Client: What is the target?

Consultant: A protein tyrosine phosphatase from Gammaproteobacteria. The site combines several loops with an adjoining helical surface.

Client: The target sequence is: MASRRFRVLMVCSGNICRSPLAEAVLLNRRTDSVSNVSSAGIGALVGSAAHPEAVRVADLKGLDISGHRARQFDRTLAQSHDLVLVMEHYQRQWIEQAFPYLQGRVHLLGKWRSREIADPFRKESQAFDQAMEEITQAVEDWRLRLR

The starting design, a 69-residue minibinder, is: SEEEFFESIERLIERAVAAGYSDEEIERLARRQARRLAERYGYSPEVVRQYILAKFRYRDYIREVRARQ

A model of the two together, with the target as the first chain:
């Protein structure tokens, strides 16, 4: 029988710190049930590369995000993905209010641990290390459930 | 529409940056504008306030990156 194939969109605010990392981690660990992984921001720094500290923590895990360019979450991305994973509660709430037809398809990346993933932007390198650890764990939680 | 919302926020942030808003000034602006924009676009005021504050946090990043090159 044909299995569900999920198109997964990782979303944060700027699309330079958290969602590019979450995208890379899931792509690296995806199963046959995940056909595509992308990322965007609800207030994206459109065209920007990933933050240098995000590149650093990705490199430490053997993940290359140097080709990433930030893009804005919009109607086209909403319509082309089956599952939208956000970092913070307000991001989910805004998406569900702006795109009501997405209700039921928008969840917190940290849902399975009832946690948000804090924005490391303008914080010390340790904040990026922490975000990467939380993202890695949260992606694994989802990977096990997207089979 | 969400596009009109995005444009309204972009204009708001551009004006606040041009005027040299402090953190306290942007917090007050976000509270005022959150009520107005929430009413106009059908969002909750707290969500709009957090959206504005998050957007403002990144305001100078592209300029800062270019200055370091």
């Amino acid at each position: 029988m044909a299995s569900r194939r999920f198109r997964v969109l990782m979303v944060c605010s700027g699309n330079i710190c958290r969602s590019p990392l979450a995208e890379a981690v899931l792509l690296n660990r995806r199963t046959d049930s995940v056909s595509n992984v992308s990322s965007a921001g609800i207030g994206a720094l459109v065209g920007s590369a990933a933050h240098p500290e995000a590149v650093r923590v990705a490199d430490l895990k053997g993940l290359d995000i140097s080709g990433h360019r930030a893009r804005q979450f919009d109607r086209t991305l909403a319509q082309s993905h089956d599952l939208v994973l956000v970092m913070e509660h307000y991001q989910r709430q805004w998406i569900e209010q702006a795109f009501p037809y997405l209700q039921g398809r928008v969840h917190l990346l940290g849902k399975w641990r009832s946690r948000e993933i804090a924005d490391p932007f303008r914080k010390e390198s340790q904040a990026f290390d922490q975000a990467m650890e939380e993202i890695t764990q949260a992606v694994e939680d989802w990977r096990l459930r997207l089979r | 529409s969400e596009e009109e919302f995005f444009e309204s926020i972009e204009r708001l942030i551009e004006r606040a940056v041009a005027a040299g808003y402090s953190d306290e000034e942007i917090e007050r602006l976000a509270r005022r504008q959150a009520r107005r924009l929430a009413e106009r676009y059908g969002y909750s005021p707290e969500v709009v306030r957090q959206y504005i504050l998050a957007k403002f946090r990144y305001r100078d990043y592209i300029r800062e990156v270019r200055a370091r090159q």

How are changes to the binder judged?

Consultant: Structures and outcomes all come from computer prediction, with nothing measured in an assay. Each variant is built on the best design so far and compared with it.

Client: Binder Tyr58 packs against target Ile16, Leu45 and Phe121 and hydrogen-bonds to Asp119. Does Tyr58 to Leu leave predicted binding unchanged?

Consultant: No, it goes down sharply, and no reliable bound arrangement emerges. Leucine is shorter and has no hydroxyl, so it probably cannot reproduce either the packing or the hydrogen bond.

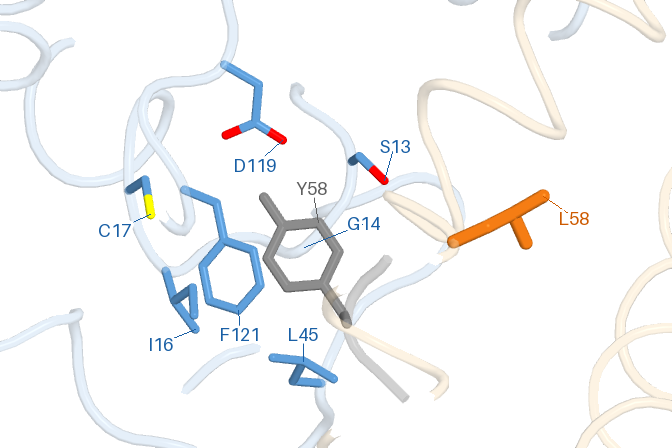
Tyr58 to Leu overlaid on the earlier pose near target Ile16, Asp119 and Phe121, with the old side chain gray, the new orange and target residues blue. Dashes in these pictures mark polar contacts in a single prediction; the text follows the consensus of the predictions, so the two can differ.

Client: Binder Gln50 rests on target Tyr90. Summarise the predicted consequence of Gln50 to Val.

Consultant: Reduced binding. Valine touches both Tyr90 and Trp94, but binder Phe5 and Phe6 lose Trp94, and Glu2 moves near the like-charged target Asp74. The short, branched side chain may shift how the binder sits.

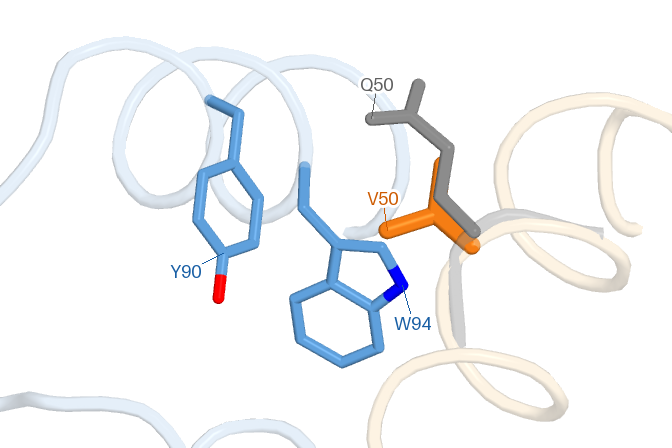
Gln50 to Val beside target Tyr90 and Trp94, with the old binder overlaid on the new pose.

Client: Binder Glu2 forms a salt bridge with target Arg75 and touches Phe99, while Ala54 grazes target Ser13 and Tyr90. What is the expected affinity change for Glu2 to Thr with Ala54 to Gly?

Consultant: A large decrease, with no dependable pose. Threonine removes the charge and glycine may loosen the third helix, but their effects cannot be separated.

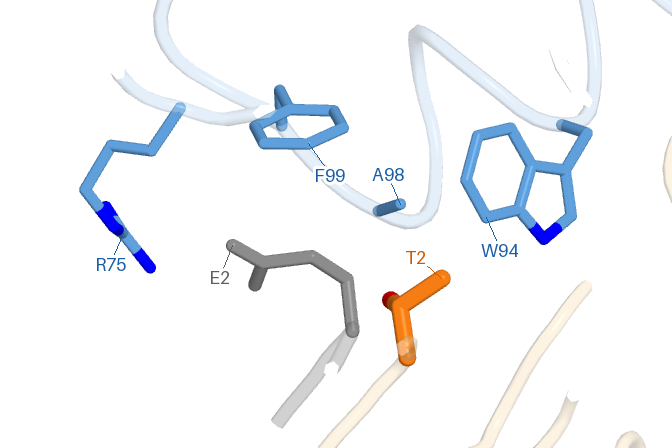
Glu2 to Thr overlaid on the earlier pose near target Arg75 and Phe99.

Client: Binder Tyr43, in a loop, lies against target Trp94, Gln97 and Ala98. Does Tyr43 to His weaken the modelled interaction?

Consultant: Yes, it does. Histidine keeps those neighbours, but binder Ser44 loses a hydrogen bond to target Gln97, and Phe6 leaves target Gln72. A smaller, more polar ring probably suits this patch less well.

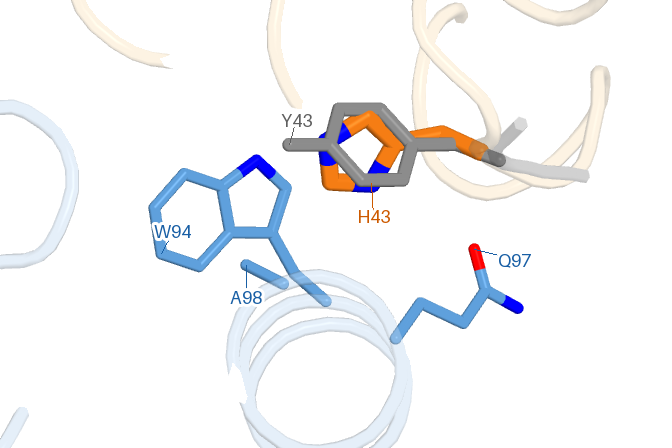
Tyr43 to His beside target Trp94, Gln97 and Ala98.

Client: Binder Val47 sits against target Gln93 and Trp94. Does Val47 to Leu leave predicted binding unchanged?

Consultant: No, it falls steeply, and the binder has no convincing placement. Both residues are hydrophobic, so shape is the likely problem: leucine reaches further into what may be a tight space.

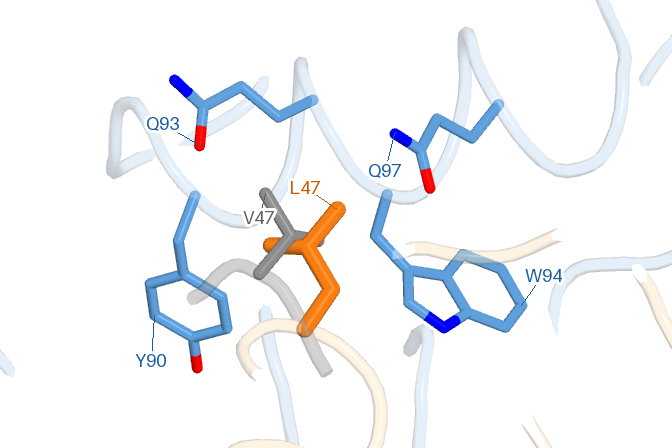
Val47 to Leu near target Tyr90, Gln93 and Trp94.

Client: Binder Phe6 touches target Gln72 and Trp94, and Val47 also meets Trp94. Summarise the prediction for Phe6 to Ile with Val47 to Tyr.

Consultant: Greatly reduced binding, with the pose unresolved. Crowding at position 47 would fit the leucine result, though the change at 6 may contribute.

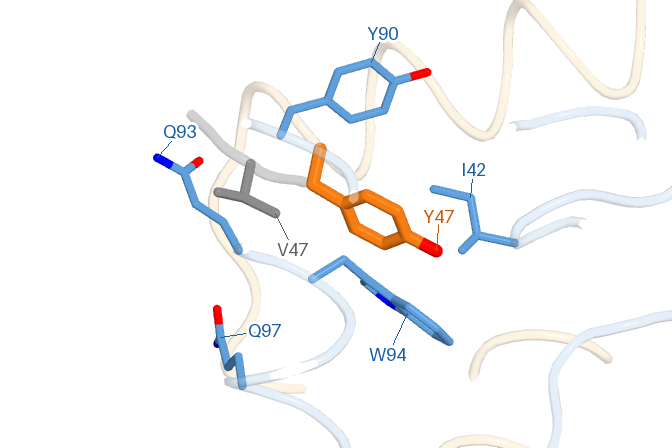
Val47 to Tyr near target Tyr90, Gln93 and Trp94.

Client: Binder Tyr58 reaches target Asp119 and its hydrophobic neighbours, and Glu64 pairs with target Arg122. What is the expected affinity change for Tyr58 to Met with Glu64 to Gln?

Consultant: A large decrease, without a trustworthy complex. The ring, its hydroxyl and a charge disappear together, so the cost of each is unknown.

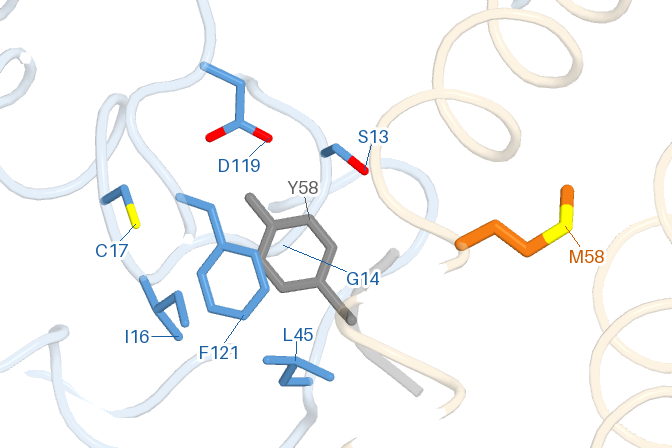
Tyr58 to Met overlaid on the earlier pose near target Ile16, Asp119 and Phe121.

Client: Take binder Glu2, paired with target Arg75, and Ala54, close to target Ser13. Does Glu2 to Met with Ala54 to Glu weaken the modelled interaction?

Consultant: Yes, severely, and no clear pose forms. Methionine cannot make the salt bridge, and the new glutamate may be awkward to bury. Either could be responsible.

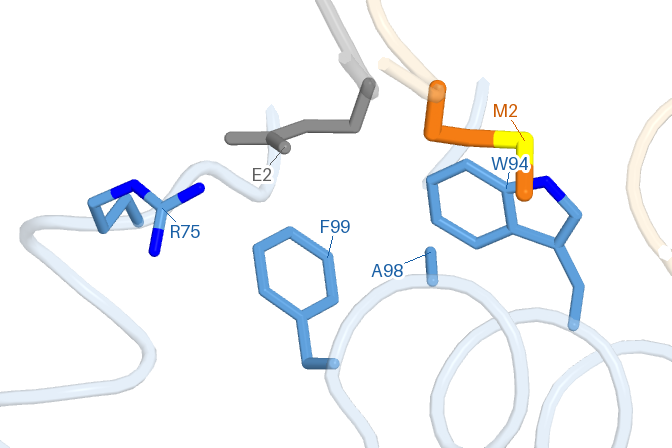
Glu2 to Met overlaid on the earlier pose near target Arg75 and Phe99.

Client: Binder Ala54 brushes target Ser13 and Tyr90, and Glu64 bridges to target Arg122. Does Ala54 to Asn with Glu64 to Leu leave predicted binding unchanged?

Consultant: No, it drops a long way, leaving the placement uncertain. Asparagine favors helices less than alanine does, and leucine cannot pair with arginine, but neither change is isolated.

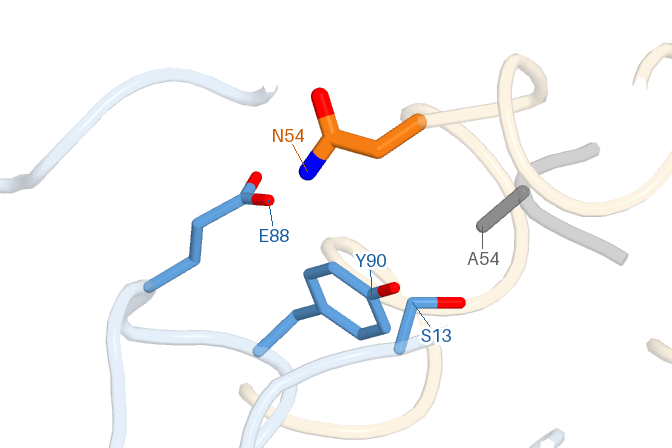
Ala54 to Asn overlaid on the earlier pose near target Ser13, Glu88 and Tyr90.

Client: Binder Ile62 makes only glancing contact with target Ser48. Summarise the predicted consequence of Ile62 to Thr.

Consultant: Enhanced binding, so Thr62 is carried forward in the best design so far. It lightly touches target Leu45 and Ser48. A smaller, polar residue may suit this edge, although such faint contacts do not explain the gain.

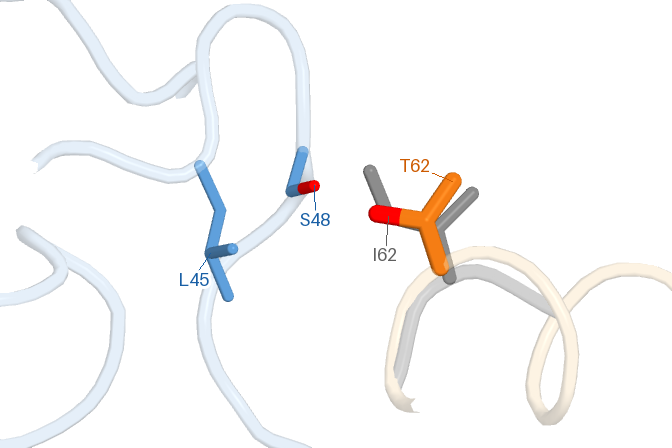
Ile62 to Thr near target Leu45 and Ser48.

Client: Binder Tyr51 packs against target Ile42 and Trp94 and hydrogen-bonds to the Ile42 backbone. What is the expected affinity change for Tyr51 to Phe?

Consultant: None to speak of, so tyrosine stays. The ring keeps its packing, while the hydrogen bond goes and binder Lys55 leaves target Gly43. The hydroxyl appears dispensable here.

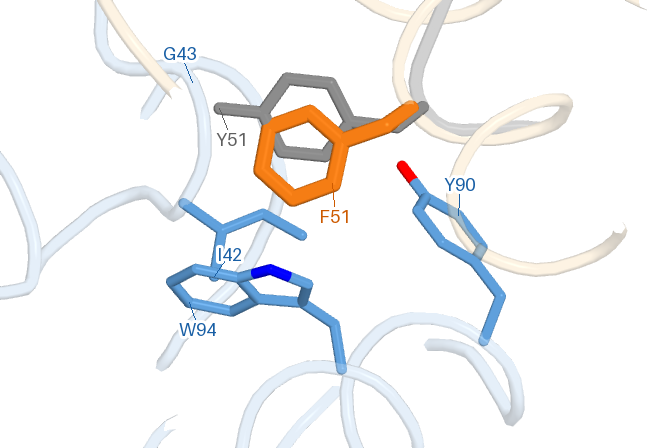
Tyr51 to Phe beside target Ile42, Gly43 and Trp94.

Client: Binder Gln50 leans on target Tyr90, which Ala54 only skims. Does Gln50 to Arg with Ala54 to His weaken the modelled interaction?

Consultant: No, it is essentially unaffected, and neither change is kept. Arg50 retains Tyr90 and adds a salt bridge to target Glu88. His54 packs against target Ser13 and Gly43 and hydrogen-bonds to the Gly43 backbone. However, binder Phe5 and Tyr51 lose Trp94, so gains and losses may cancel.

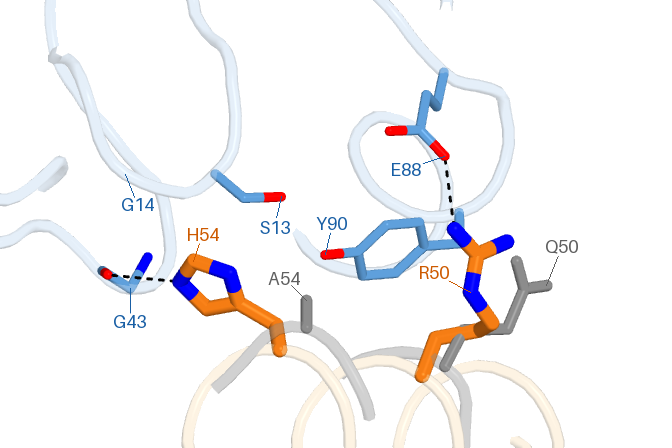
Ala54 to His and Gln50 to Arg near target Ser13, Gly43, Glu88 and Tyr90.

Client: With Thr62 in place, binder Tyr58 still contacts target Ile16, Leu45, Asp119 and Phe121. Does Tyr58 to Leu leave predicted binding unchanged in this setting?

Consultant: No, it goes down sharply. This time there is a pose: leucine keeps Leu45 and Phe121 but misses Ile16 and Asp119. A new hydrogen bond from binder Lys55 to the target Gly43 backbone apparently cannot replace tyrosine's reach.

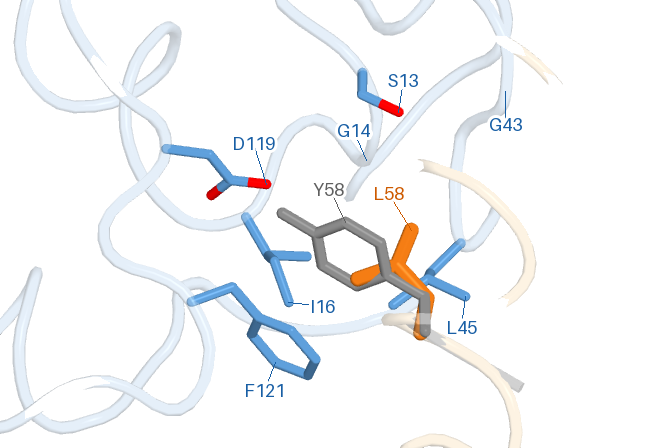
Tyr58 to Leu among target Ile16, Leu45, Asp119 and Phe121.

Client: Binder Glu2 now lies against target Trp94 and Phe99, with Tyr58 bonded to target Asp119. Summarise the prediction for Glu2 to Val with Tyr58 to Ile.

Consultant: Much reduced binding, with no credible docking. Isoleucine lacks the ring and hydroxyl just as leucine does, which could be enough, but Val2 may add to the loss.

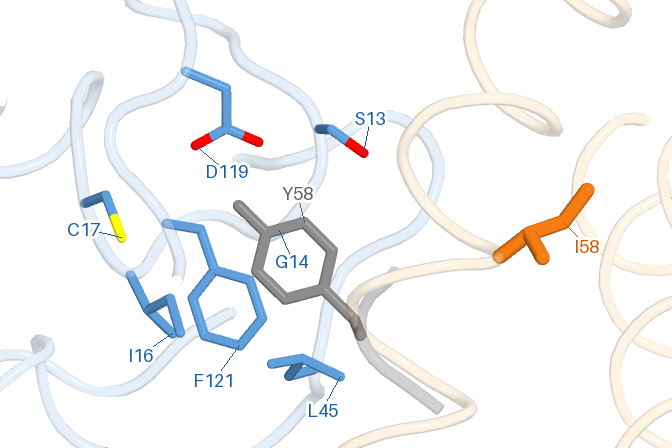
Tyr58 to Ile overlaid on the earlier pose near target Ile16, Asp119 and Phe121.

Client: Binder Arg57 forms a salt bridge with target Asp119, packs against Phe121 and makes a backbone hydrogen bond with Arg122. Glu2 touches target Trp94 and Phe99. What is the expected affinity change for Glu2 to Asp with Arg57 to Thr?

Consultant: A large decrease. Thr57 keeps only Phe121, Asp2 scarcely reaches target Ala98, and binder Phe5, Tyr43 and Ser44 also lose contacts. Shortening both side chains probably loosens both ends of the interface, in unknown proportions.

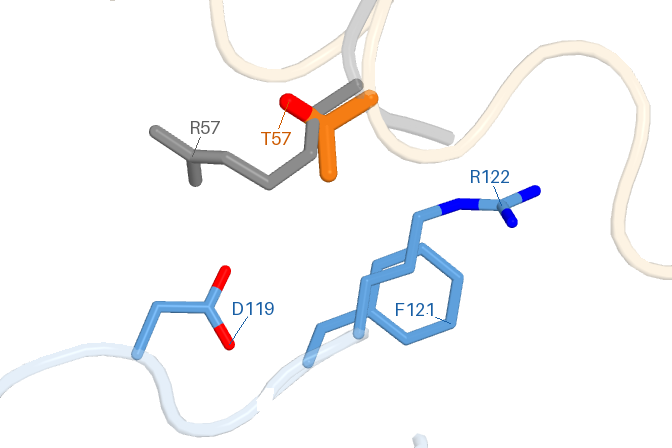
Arg57 to Thr beside target Asp119, Phe121 and Arg122.

Client: Again, binder Glu2 meets target Trp94 and Phe99, and Tyr58 bonds to target Asp119. Does Glu2 to Lys with Tyr58 to Phe weaken the modelled interaction?

Consultant: Yes, greatly. Phe58 keeps the hydrophobic packing and adds target Ser13 and Gly14, but cannot hydrogen-bond to Asp119. Lys2 shifts to target Ala98, bonding to its backbone. The missing hydroxyl may matter, but so may the reversed charge.

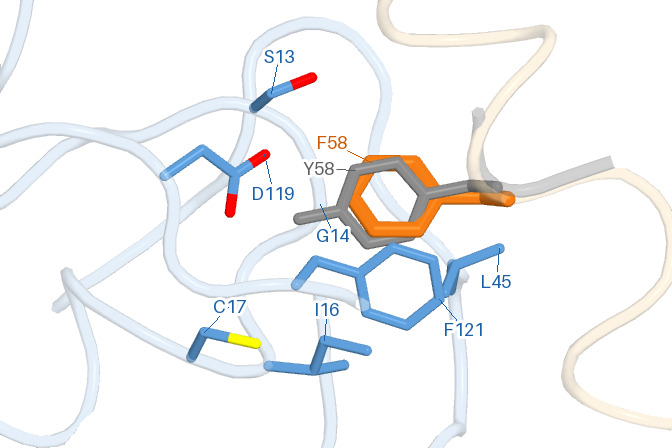
Tyr58 to Phe among target Ser13, Ile16, Asp119 and Phe121.

Client: Binder Phe6 contacts target Gln72 and Trp94, and Tyr43 covers target Trp94, Gln97 and Ala98. Does Phe6 to Arg with Tyr43 to Phe leave predicted binding unchanged?

Consultant: No, it goes up, and both changes join Thr62 in the best design so far. Arg6 keeps only Gln72, Phe43 keeps tyrosine's partners, and binder Lys55 gains a hydrogen bond to the target Gly43 backbone. A less polar ring may suit position 43, but neither change can take the credit alone.

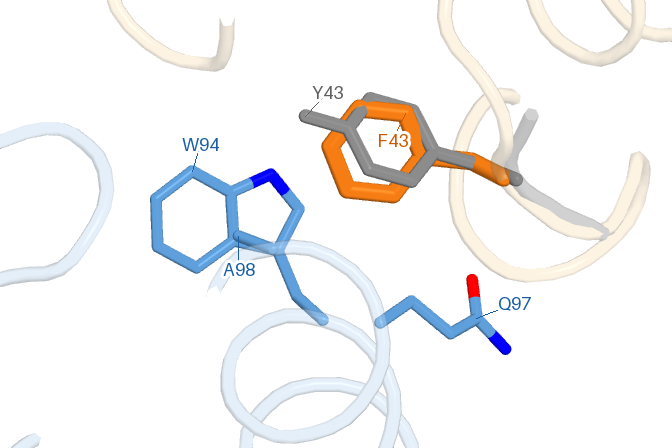
Tyr43 to Phe beside target Trp94, Gln97 and Ala98.

Client: Binder Phe43 now covers that patch, while Gln69 has no consistent target contact. Summarise the prediction for Phe43 to Arg with Gln69 to Leu.

Consultant: Reduced binding. Arg43 keeps Gln97 and Ala98 but loses Trp94, and binder Arg57 stops packing against target Phe121. Leu69 stays clear of the target, so the lost ring is the likelier cause, though it is not isolated.

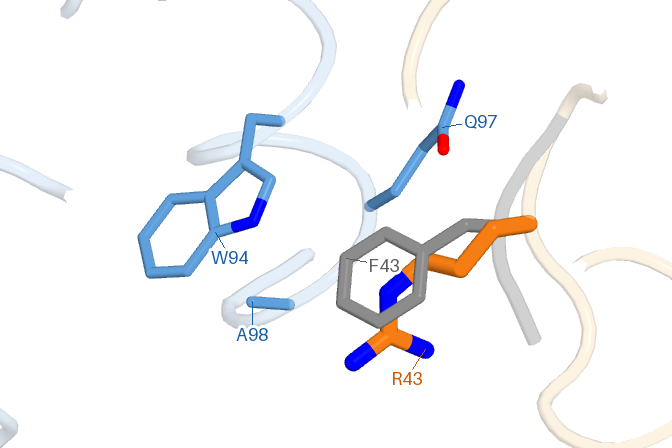
Phe43 to Arg beside target Trp94, Gln97 and Ala98.

Client: Binder Gln50 still rests on target Tyr90. What is the expected affinity change for Gln50 to Met?

Consultant: Next to none, so glutamine stays. Methionine also packs against Tyr90. Alongside the valine and arginine variants, this suggests that a long, flexible side chain matters more than polarity here.

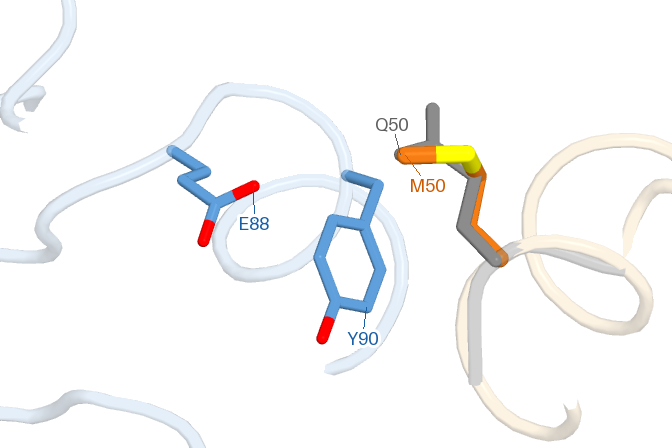
Gln50 to Met near target Glu88 and Tyr90.

Client: Which design is best overall?

Consultant: The one carrying Phe6 to Arg, Tyr43 to Phe and Ile62 to Thr. It is predicted to bind far better than the start, with a confidently modelled interface.

Its sequence is: SEEEFRESIERLIERAVAAGYSDEEIERLARRQARRLAERYGFSPEVVRQYILAKFRYRDYTREVRARQ

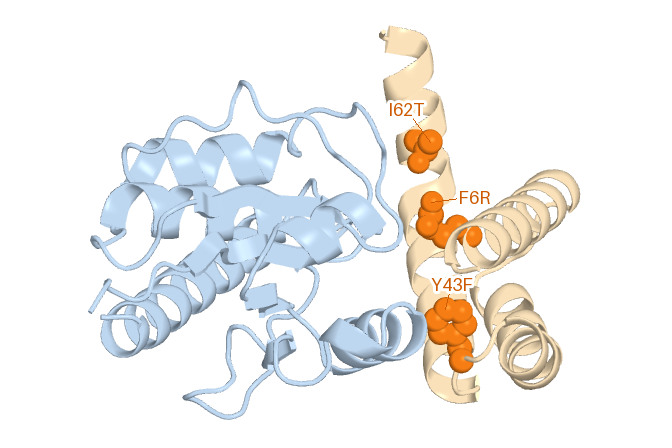
The final complex, with the target pale blue, the binder pale orange and side chains that differ from the start as orange spheres.

Client: What does this target want from a binder?

Consultant: The predictions favor holding two regions. At the target's loops, keep binder Tyr58, whose ring packs against Ile16, Leu45 and Phe121 while its hydroxyl reaches Asp119. Beside it, Arg57 supplies a positive charge for Asp119, though it is only changed in combination, and Tyr61 adds packing, though it is never varied.

Around target Trp94, the predictions favor a hydrophobic ring at binder position 43, compact valine at 47 and an aromatic ring at 51, with or without a hydroxyl. Position 50 suits a long side chain against target Tyr90. At the edges, they favor Thr62 and accept Arg6 alongside Phe43.

Avoid aliphatic replacements at 58, extra bulk at 47, valine at 50, and histidine or probably arginine at 43. Be cautious with Glu2: every variant replacing it is predicted to bind much more weakly, but each also carries another change.